# A helical minibinder against an antibiotic biosynthesis monooxygenase

The target was an antibiotic biosynthesis monooxygenase from Actinomycetes, or possibly a single domain of it. The binding site spanned a helical surface, neighbouring strands and the loops beside them, mixing hydrophobic side chains with charged ones.

Target sequence: MTHAGLWTVLEHRVEGDDAQRALIDALAVVHERWLPRFPGYHSTQFLASPDGRRVLSIVRWTSEADLASFEASGDHQAVMADVEAALATVPGLLDANLSRFHPVRQVQALTDPTRP

Starting design, a 93-residue minibinder: SISDMEIGYFFNRVFFANRKAEFARIKEAGADPEDLEQLASDIRSTLDKTEDLIEEVEEYDDEDEAEKKEDLLPKLKELYRSLEDFLDEVEAA

Co-folded model of the target and the binder:
Amino acid sequence: MTHAGLWTVLEHRVEGDDAQRALIDALAVVHERWLPRFPGYHSTQFLASPDGRRVLSIVRWTSEADLASFEASGDHQAVMADVEAALATVPGLLDANLSRFHPVRQVQALTDPTRP
Amino acid sequence: SISDMEIGYFFNRVFFANRKAEFARIKEAGADPEDLEQLASDIRSTLDKTEDLIEEVEEYDDEDEAEKKEDLLPKLKELYRSLEDFLDEVEAA
């Protein structure tokens, strides 16, 4: 059984609220600059834990092959250099863990069942 | 894959730079013992992750990626040694 899409989930642990917000702001600039142009990129979602100590960066790709192509490209190096420069501006970064997932199933709320 | 291990190296290198900057700030602020102890703890966490990466890379056996492994492993070992030396410096402060 083959799953087409691939999500990358990067979890950062940080010292507190200020680092959490600075990290999200810095990474969002890099993602907005680069990622929307690549085939198969769908979206990035940044999640902040309520205790101020963790950030999730969830990048959704519609095709595992498209993500692999991006990772093999020369543009990937430029993106990672920009990520490194952005992270250098954020004090209080503690660690990061990367995980990869196939999206399998989604349940949705009803969003405008106007009739009857 | 070896690409995931390369990303791990990238982040641990970033964290090492962050620890060095924090040490400078702590020293300028008067070297509070609680701040130094927290910094040492953070360095040990980065050391542990770097050690785990070294072990993972050493066990990785894929002939198609042998050149990447040969490039990555010395970098990880150098990072580990640099972190050890830095931890010693922080603990002596």

All structures and binding outcomes described here were computed, and none was measured.

The target presented M80, V83, E84 and L87 on a helix, a loop from V90 to L93, and a strand running from L94 through R100. Its L10, H12 and E15 lay alongside. The binder met this surface mainly with its first helix and partly with its second. Each trial made one swap in the binder and was compared with the running best.

## Trial 1: S45→F

The S45→F variant was predicted to bind far more avidly than the starting design. Serine, on the binder's second helix, had made no lasting contact, whereas phenylalanine lay against the target's D95. The larger side chain probably filled empty space beside the strand, since even a charged residue offers carbon atoms to rest on. The swap was carried forward.

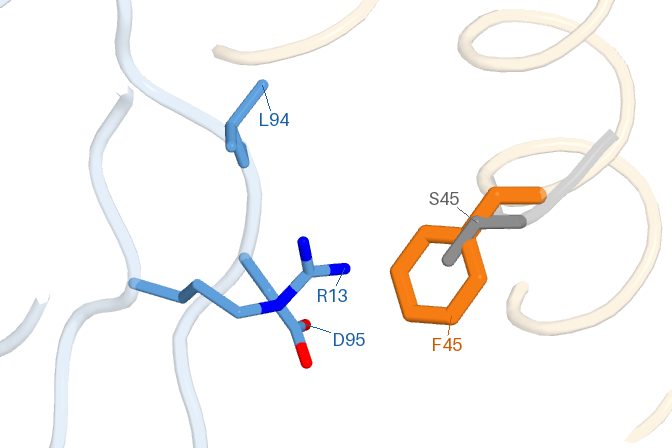
S45→F near target R13, L94 and D95, with the old side chain in gray, the new one in orange and target residues in blue. In every panel, a dashed line is a polar contact in that particular model; the text goes by what most predictions agree on, which may be fewer bonds.

## Trial 2: K49→M

With K49→M, predicted affinity dropped steeply. The second-helix lysine had formed a salt bridge with target D95 and a hydrogen bond with N97. Methionine has a similar reach but lacks the charged amine, and the variant could not be placed reliably on the target. The lysine's polar tip apparently helped to anchor the binder, and it stayed.

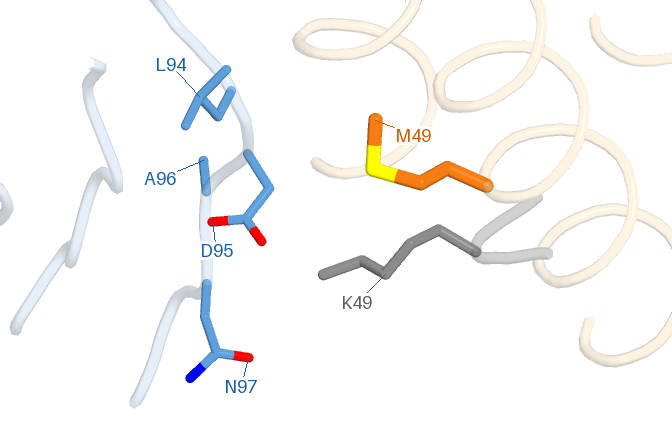
K49→M beside target L94, D95, A96 and N97.

## Trial 3: G8→Y

Given G8→Y, the expected binding was diminished. Tyrosine reached from a previously idle first-helix position to target N97 and L98, hydrogen bonding to the L98 backbone, and binder F10 gained contact with L87. However, binder K49 lost its hydrogen bond to N97. The new ring may have displaced a more useful interaction, and glycine was retained.

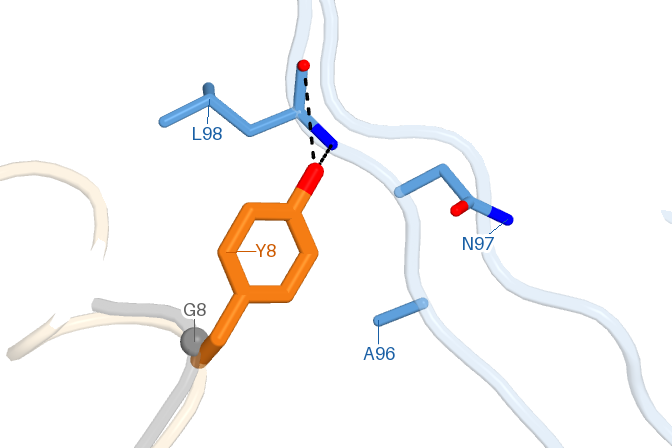
G8→Y beside target A96, N97 and L98.

## Trial 4: R19→P

For the R19→P variant, computed affinity fell far below the running best. Arginine, on the first helix, had hydrogen bonded to the backbone of target L93 and L94. Proline cannot donate such bonds and also tends to distort a helix. Either effect could explain why no dependable bound arrangement emerged, and the swap was discarded.

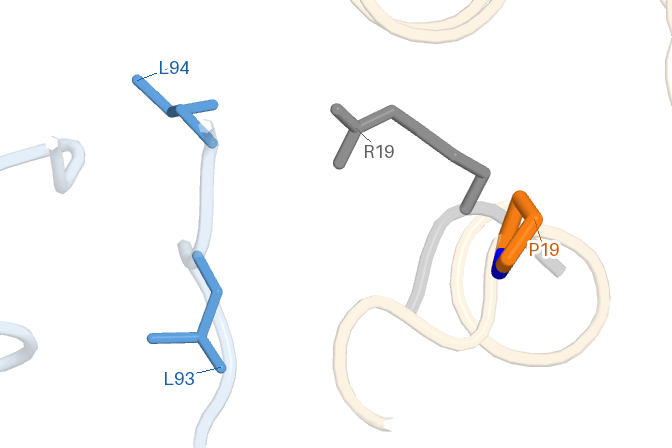
R19→P near target L93 and L94, with the variant superimposed on the earlier design's pose.

## Trial 5: F15→M

The F15→M variant was modelled as a much weaker binder. The first-helix phenylalanine had covered the target from L93 through A96, but methionine reached only L93. A new contact between binder V14 and target E84 did not compensate. A flexible chain seemed a poor substitute for a broad, flat ring here, so F15 remained.

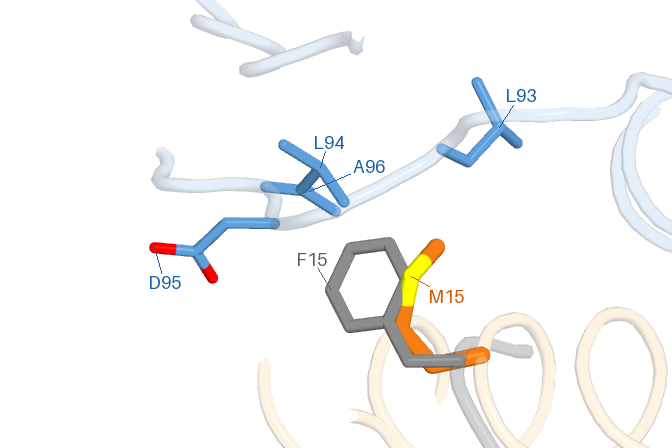
F15→M against target L93, L94, D95 and A96.

## Trial 6: D4→G

The D4→G swap severely compromised predicted affinity and was rejected. Aspartate, near the start of the first helix, had formed a salt bridge with target R100, while glycine made no stable contact. Losing that charge pair probably loosened this end of the interface, and glycine may also have made the helix less stable.

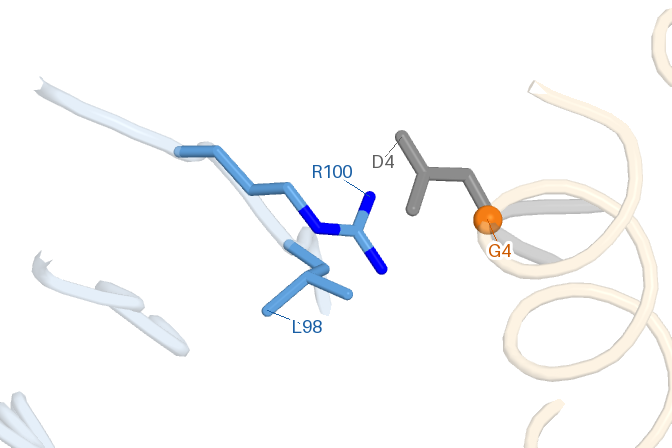
D4→G near target L98 and R100.

## Trial 7: D42→N

The D42→N variant was predicted to bind less avidly than the running best. On the second helix, aspartate had sat close to the similarly charged target E15. Asparagine removed that apparent repulsion but only grazed E15 and L94. The contacts did not explain the decline, and the swap was not kept.

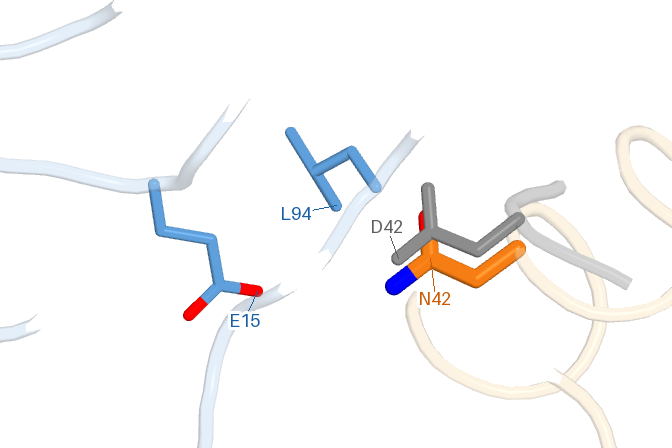
D42→N near target E15 and L94.

## Trial 8: N18→Q

Predicted affinity went up with N18→Q. The first-helix asparagine had hydrogen bonded to the backbone of target V90. Glutamine kept that partner, added the backbones of L87, G92 and L93, and rested against L93. One extra methylene apparently carried the amide far enough to engage the main chain where the target's helix turns into a loop. This variant became the running best.

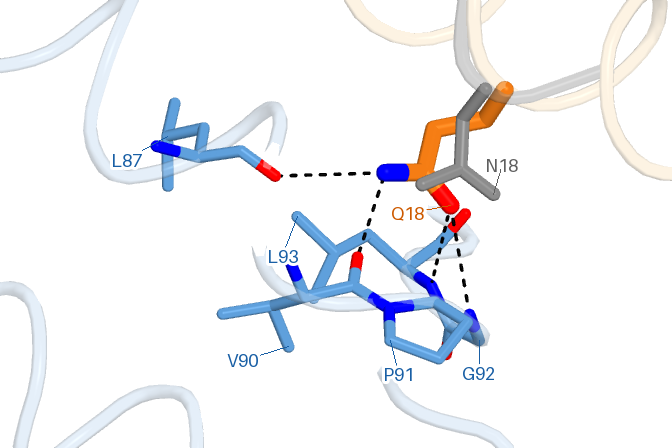
N18→Q among target L87, V90, P91, G92 and L93.

## Trial 9: F10→R

Given F10→R, much poorer binding was expected. The first-helix ring had lain across target M80, V83, E84 and L87. Arginine gained a salt bridge with E84 and a hydrogen bond with Q77, but left V83 and L87. Although binder V14 now touched E84, F11 lost target H12 and Q18 lost its bond to the L93 backbone. The polar gains apparently could not replace hydrophobic coverage, so F10 stayed.

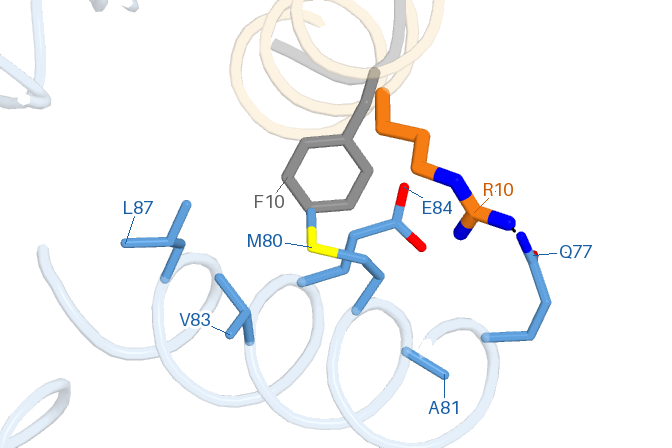
F10→R against target Q77, M80, A81, V83, E84 and L87.

## Trial 10: F11→W

For the F11→W variant, predicted affinity stayed about level. Tryptophan preserved this first-helix position's contacts with target L10, H12, L87 and A96, and extended to V83. Meanwhile binder V14 lost touch with L87. The pocket seemed to accept a larger ring, with gain and loss perhaps cancelling, and the running best was unchanged.

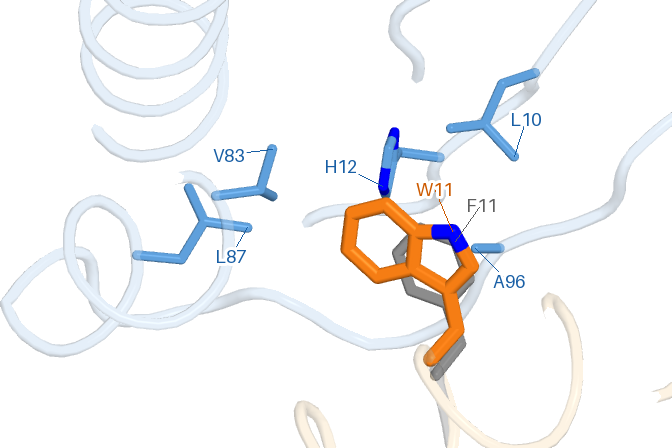
F11→W among target L10, H12, V83, L87 and A96.

## Trial 11: F10→K

The F10→K variant was a far weaker binder in the prediction and was set aside. Lysine merely brushed target M80 and E84, abandoning V83 and L87. Binder V14 gained E84, but I7 lost L98 and F11 lost H12. As with arginine, a flexible, charged chain appeared ill suited to this largely greasy surface.

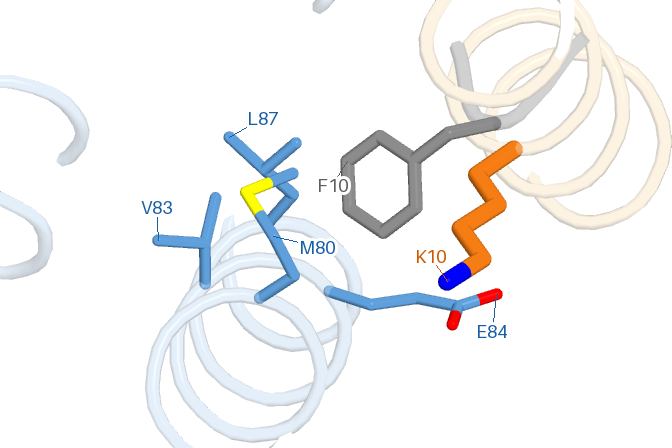
F10→K against target M80, V83, E84 and L87.

## Trial 12: V14→L

The V14→L swap reduced computed affinity. Both side chains touched target L87 from the first helix, but with leucine present, binder F11 no longer did. The extra bulk may have crowded a neighbour off their shared partner without reaching anything new. Valine was retained.

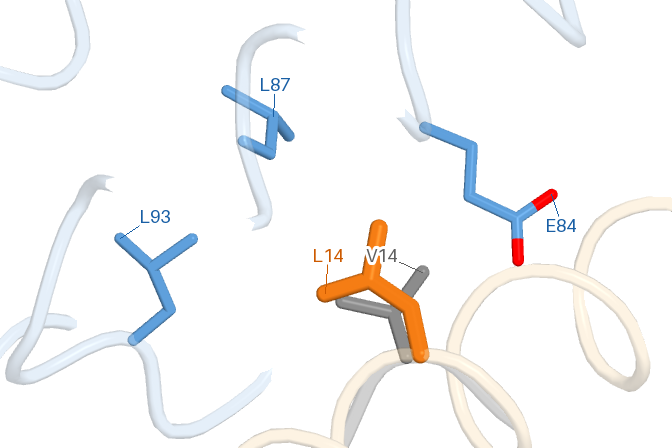
V14→L near target E84, L87 and L93.

## Trial 13: F10→I

The F10→I variant was expected to bind far less avidly and was not adopted. Isoleucine held target M80 and E84 but missed V83 and L87. Binder Q18 and R19 lost backbone bonds to L87 and L93, respectively, while binder D4 moved against L98 and near the like-charged E71. Hydrophobicity alone was evidently insufficient, and the ring's span probably helped to seat the whole helix.

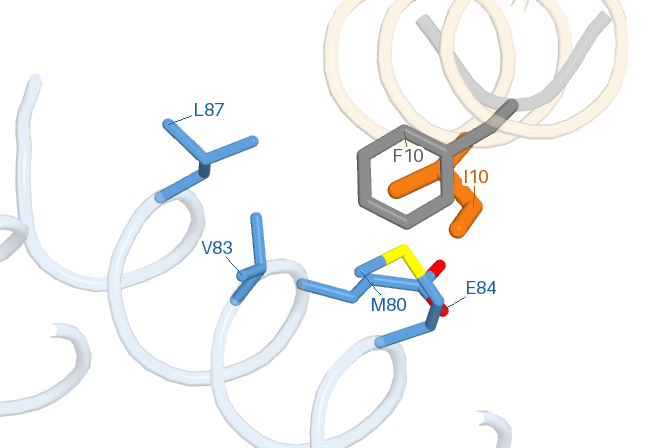
F10→I against target M80, V83, E84 and L87.

## Trial 14: F15→L

Modelled affinity went down with F15→L. Leucine kept target L93, L94 and D95 but fell short of A96, and binder Q18 lost its bond to the L87 backbone. Leucine preserved more of the ring's footprint than methionine had, which may explain the milder penalty. Phenylalanine again remained.

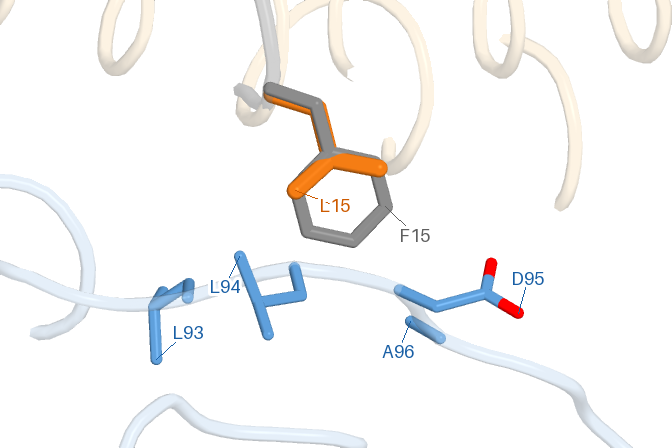
F15→L against target L93, L94, D95 and A96.

## Trial 15: F15→W

Given F15→W, the expected binding was greatly diminished. Tryptophan touched the same target residues as phenylalanine, L93 through A96, yet binder Q18 lost its bonds to the G92 and L93 backbone. The larger ring may have pushed the helix away from the loop, suggesting that this position needed a close fit in size. The swap was discarded.

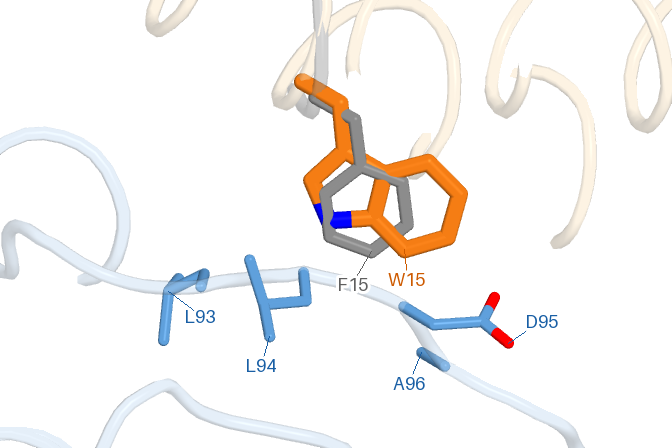
F15→W against target L93, L94, D95 and A96.

## Trial 16: D4→Y

For the D4→Y variant, predicted affinity fell sharply. Tyrosine gave up the salt bridge with target R100 and only skimmed that residue and L98. Binder S3 formed hydrogen bonds to target E71 and R100, without rescuing the result. Together with the glycine variant, this pointed to the negative charge as the useful feature, and D4 stayed.

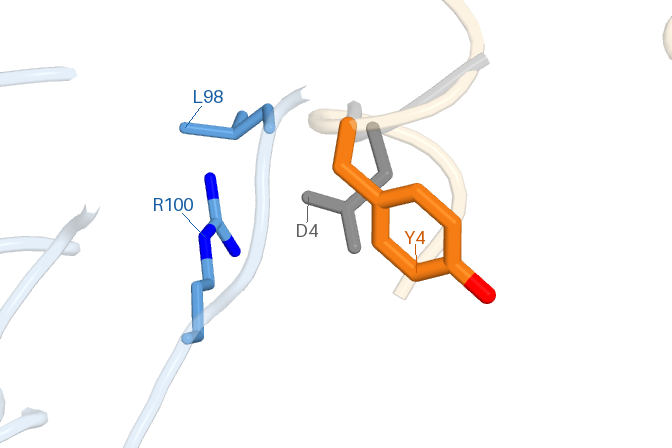
D4→Y near target L98 and R100.

## Trial 17: D42→R

The D42→R variant was predicted to be a stronger binder than the running best. Arginine replaced the like-charge pairing with a salt bridge to target E15, and its long side chain lay against E15 and L94. Since neutral asparagine had not helped, the benefit probably came from opposite charge and added reach. The swap was carried forward.

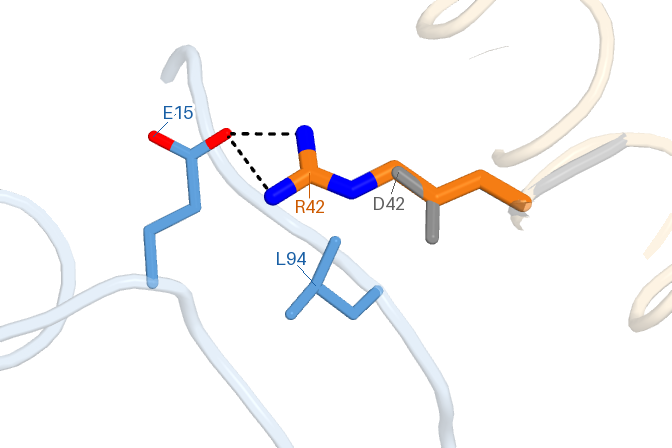
D42→R beside target E15 and L94.

## Trial 18: R42→A

The R42→A swap cut predicted affinity heavily. Alanine lost the salt bridge with target E15 and the contact with L94, forming nothing lasting in their place. Binder E22 no longer sat near the like-charged E15, but that did not compensate. The result supported a direct contribution from arginine, which was kept.

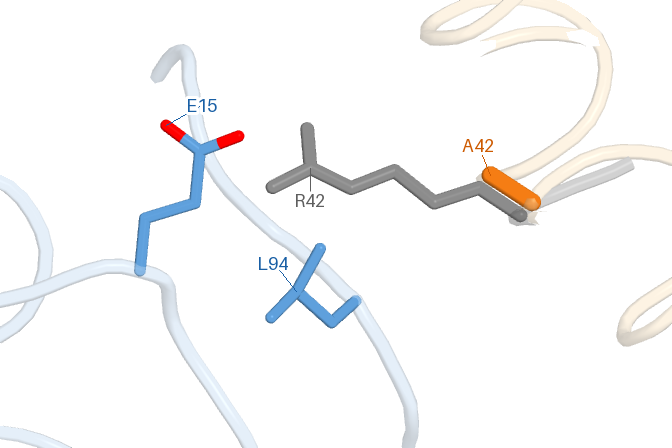
R42→A near target E15 and L94.

## Trial 19: F10→R

Tried again with R42 now present, F10→R was predicted to bind far less avidly than the running best. Arginine once more bonded to target Q77 and E84 and touched M80, leaving V83 and L87 behind. Binder I7 gained M80, while Q18 lost its bond to the L87 backbone. The need for the ring apparently persisted in this background, and F10 was retained.

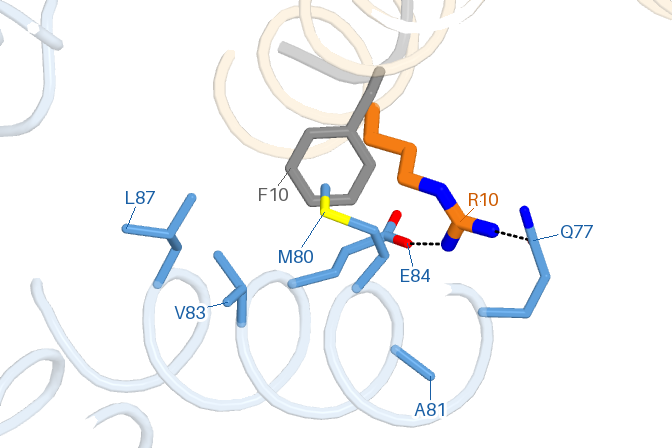
F10→R in the R42 background, against target Q77, M80, A81, V83, E84 and L87.

## The final design: N18→Q/D42→R/S45→F

The best design overall came from trial 17. It was predicted to bind far better than the starting design, and its interface was modelled with confidence.

Final sequence: SISDMEIGYFFNRVFFAQRKAEFARIKEAGADPEDLEQLASRIRFTLDKTEDLIEEVEEYDDEDEAEKKEDLLPKLKELYRSLEDFLDEVEAA

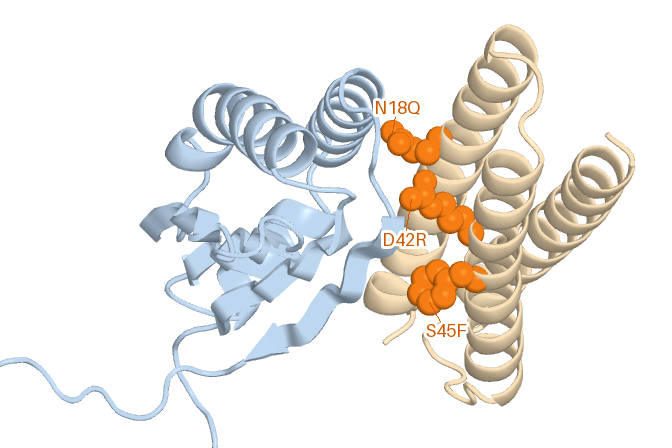
The whole final complex, with the target in pale blue, the binder in pale orange and the side chains that differ from the start as orange spheres.

## What the target wants from a binder

The predictions favored an aromatic core on the binder's first helix. Phenylalanine suited position 10, across target M80, V83, E84 and L87, and position 15, along L93 to A96. Position 11 accepted phenylalanine or tryptophan, while valine was preferred to leucine at 14. On the second helix, phenylalanine at 45 added cover over target D95.

Around that core, they favored complementary charges: binder D4 with target R100, R42 with E15, and K49 with D95 and the polar N97. Binder Q18 and R19 supplied hydrogen bonds to the target's backbone in and around its loop. The binder's I7 and R13 also met target L98 and E84, respectively, but were never varied.

The predictions argued against stripping those charges, replacing the rings at 10 or 15 with non-aromatic side chains, and placing proline at 19. They also disfavored added bulk at 8, 14 and 15, where each larger residue tried came with a lost interaction elsewhere in the interface.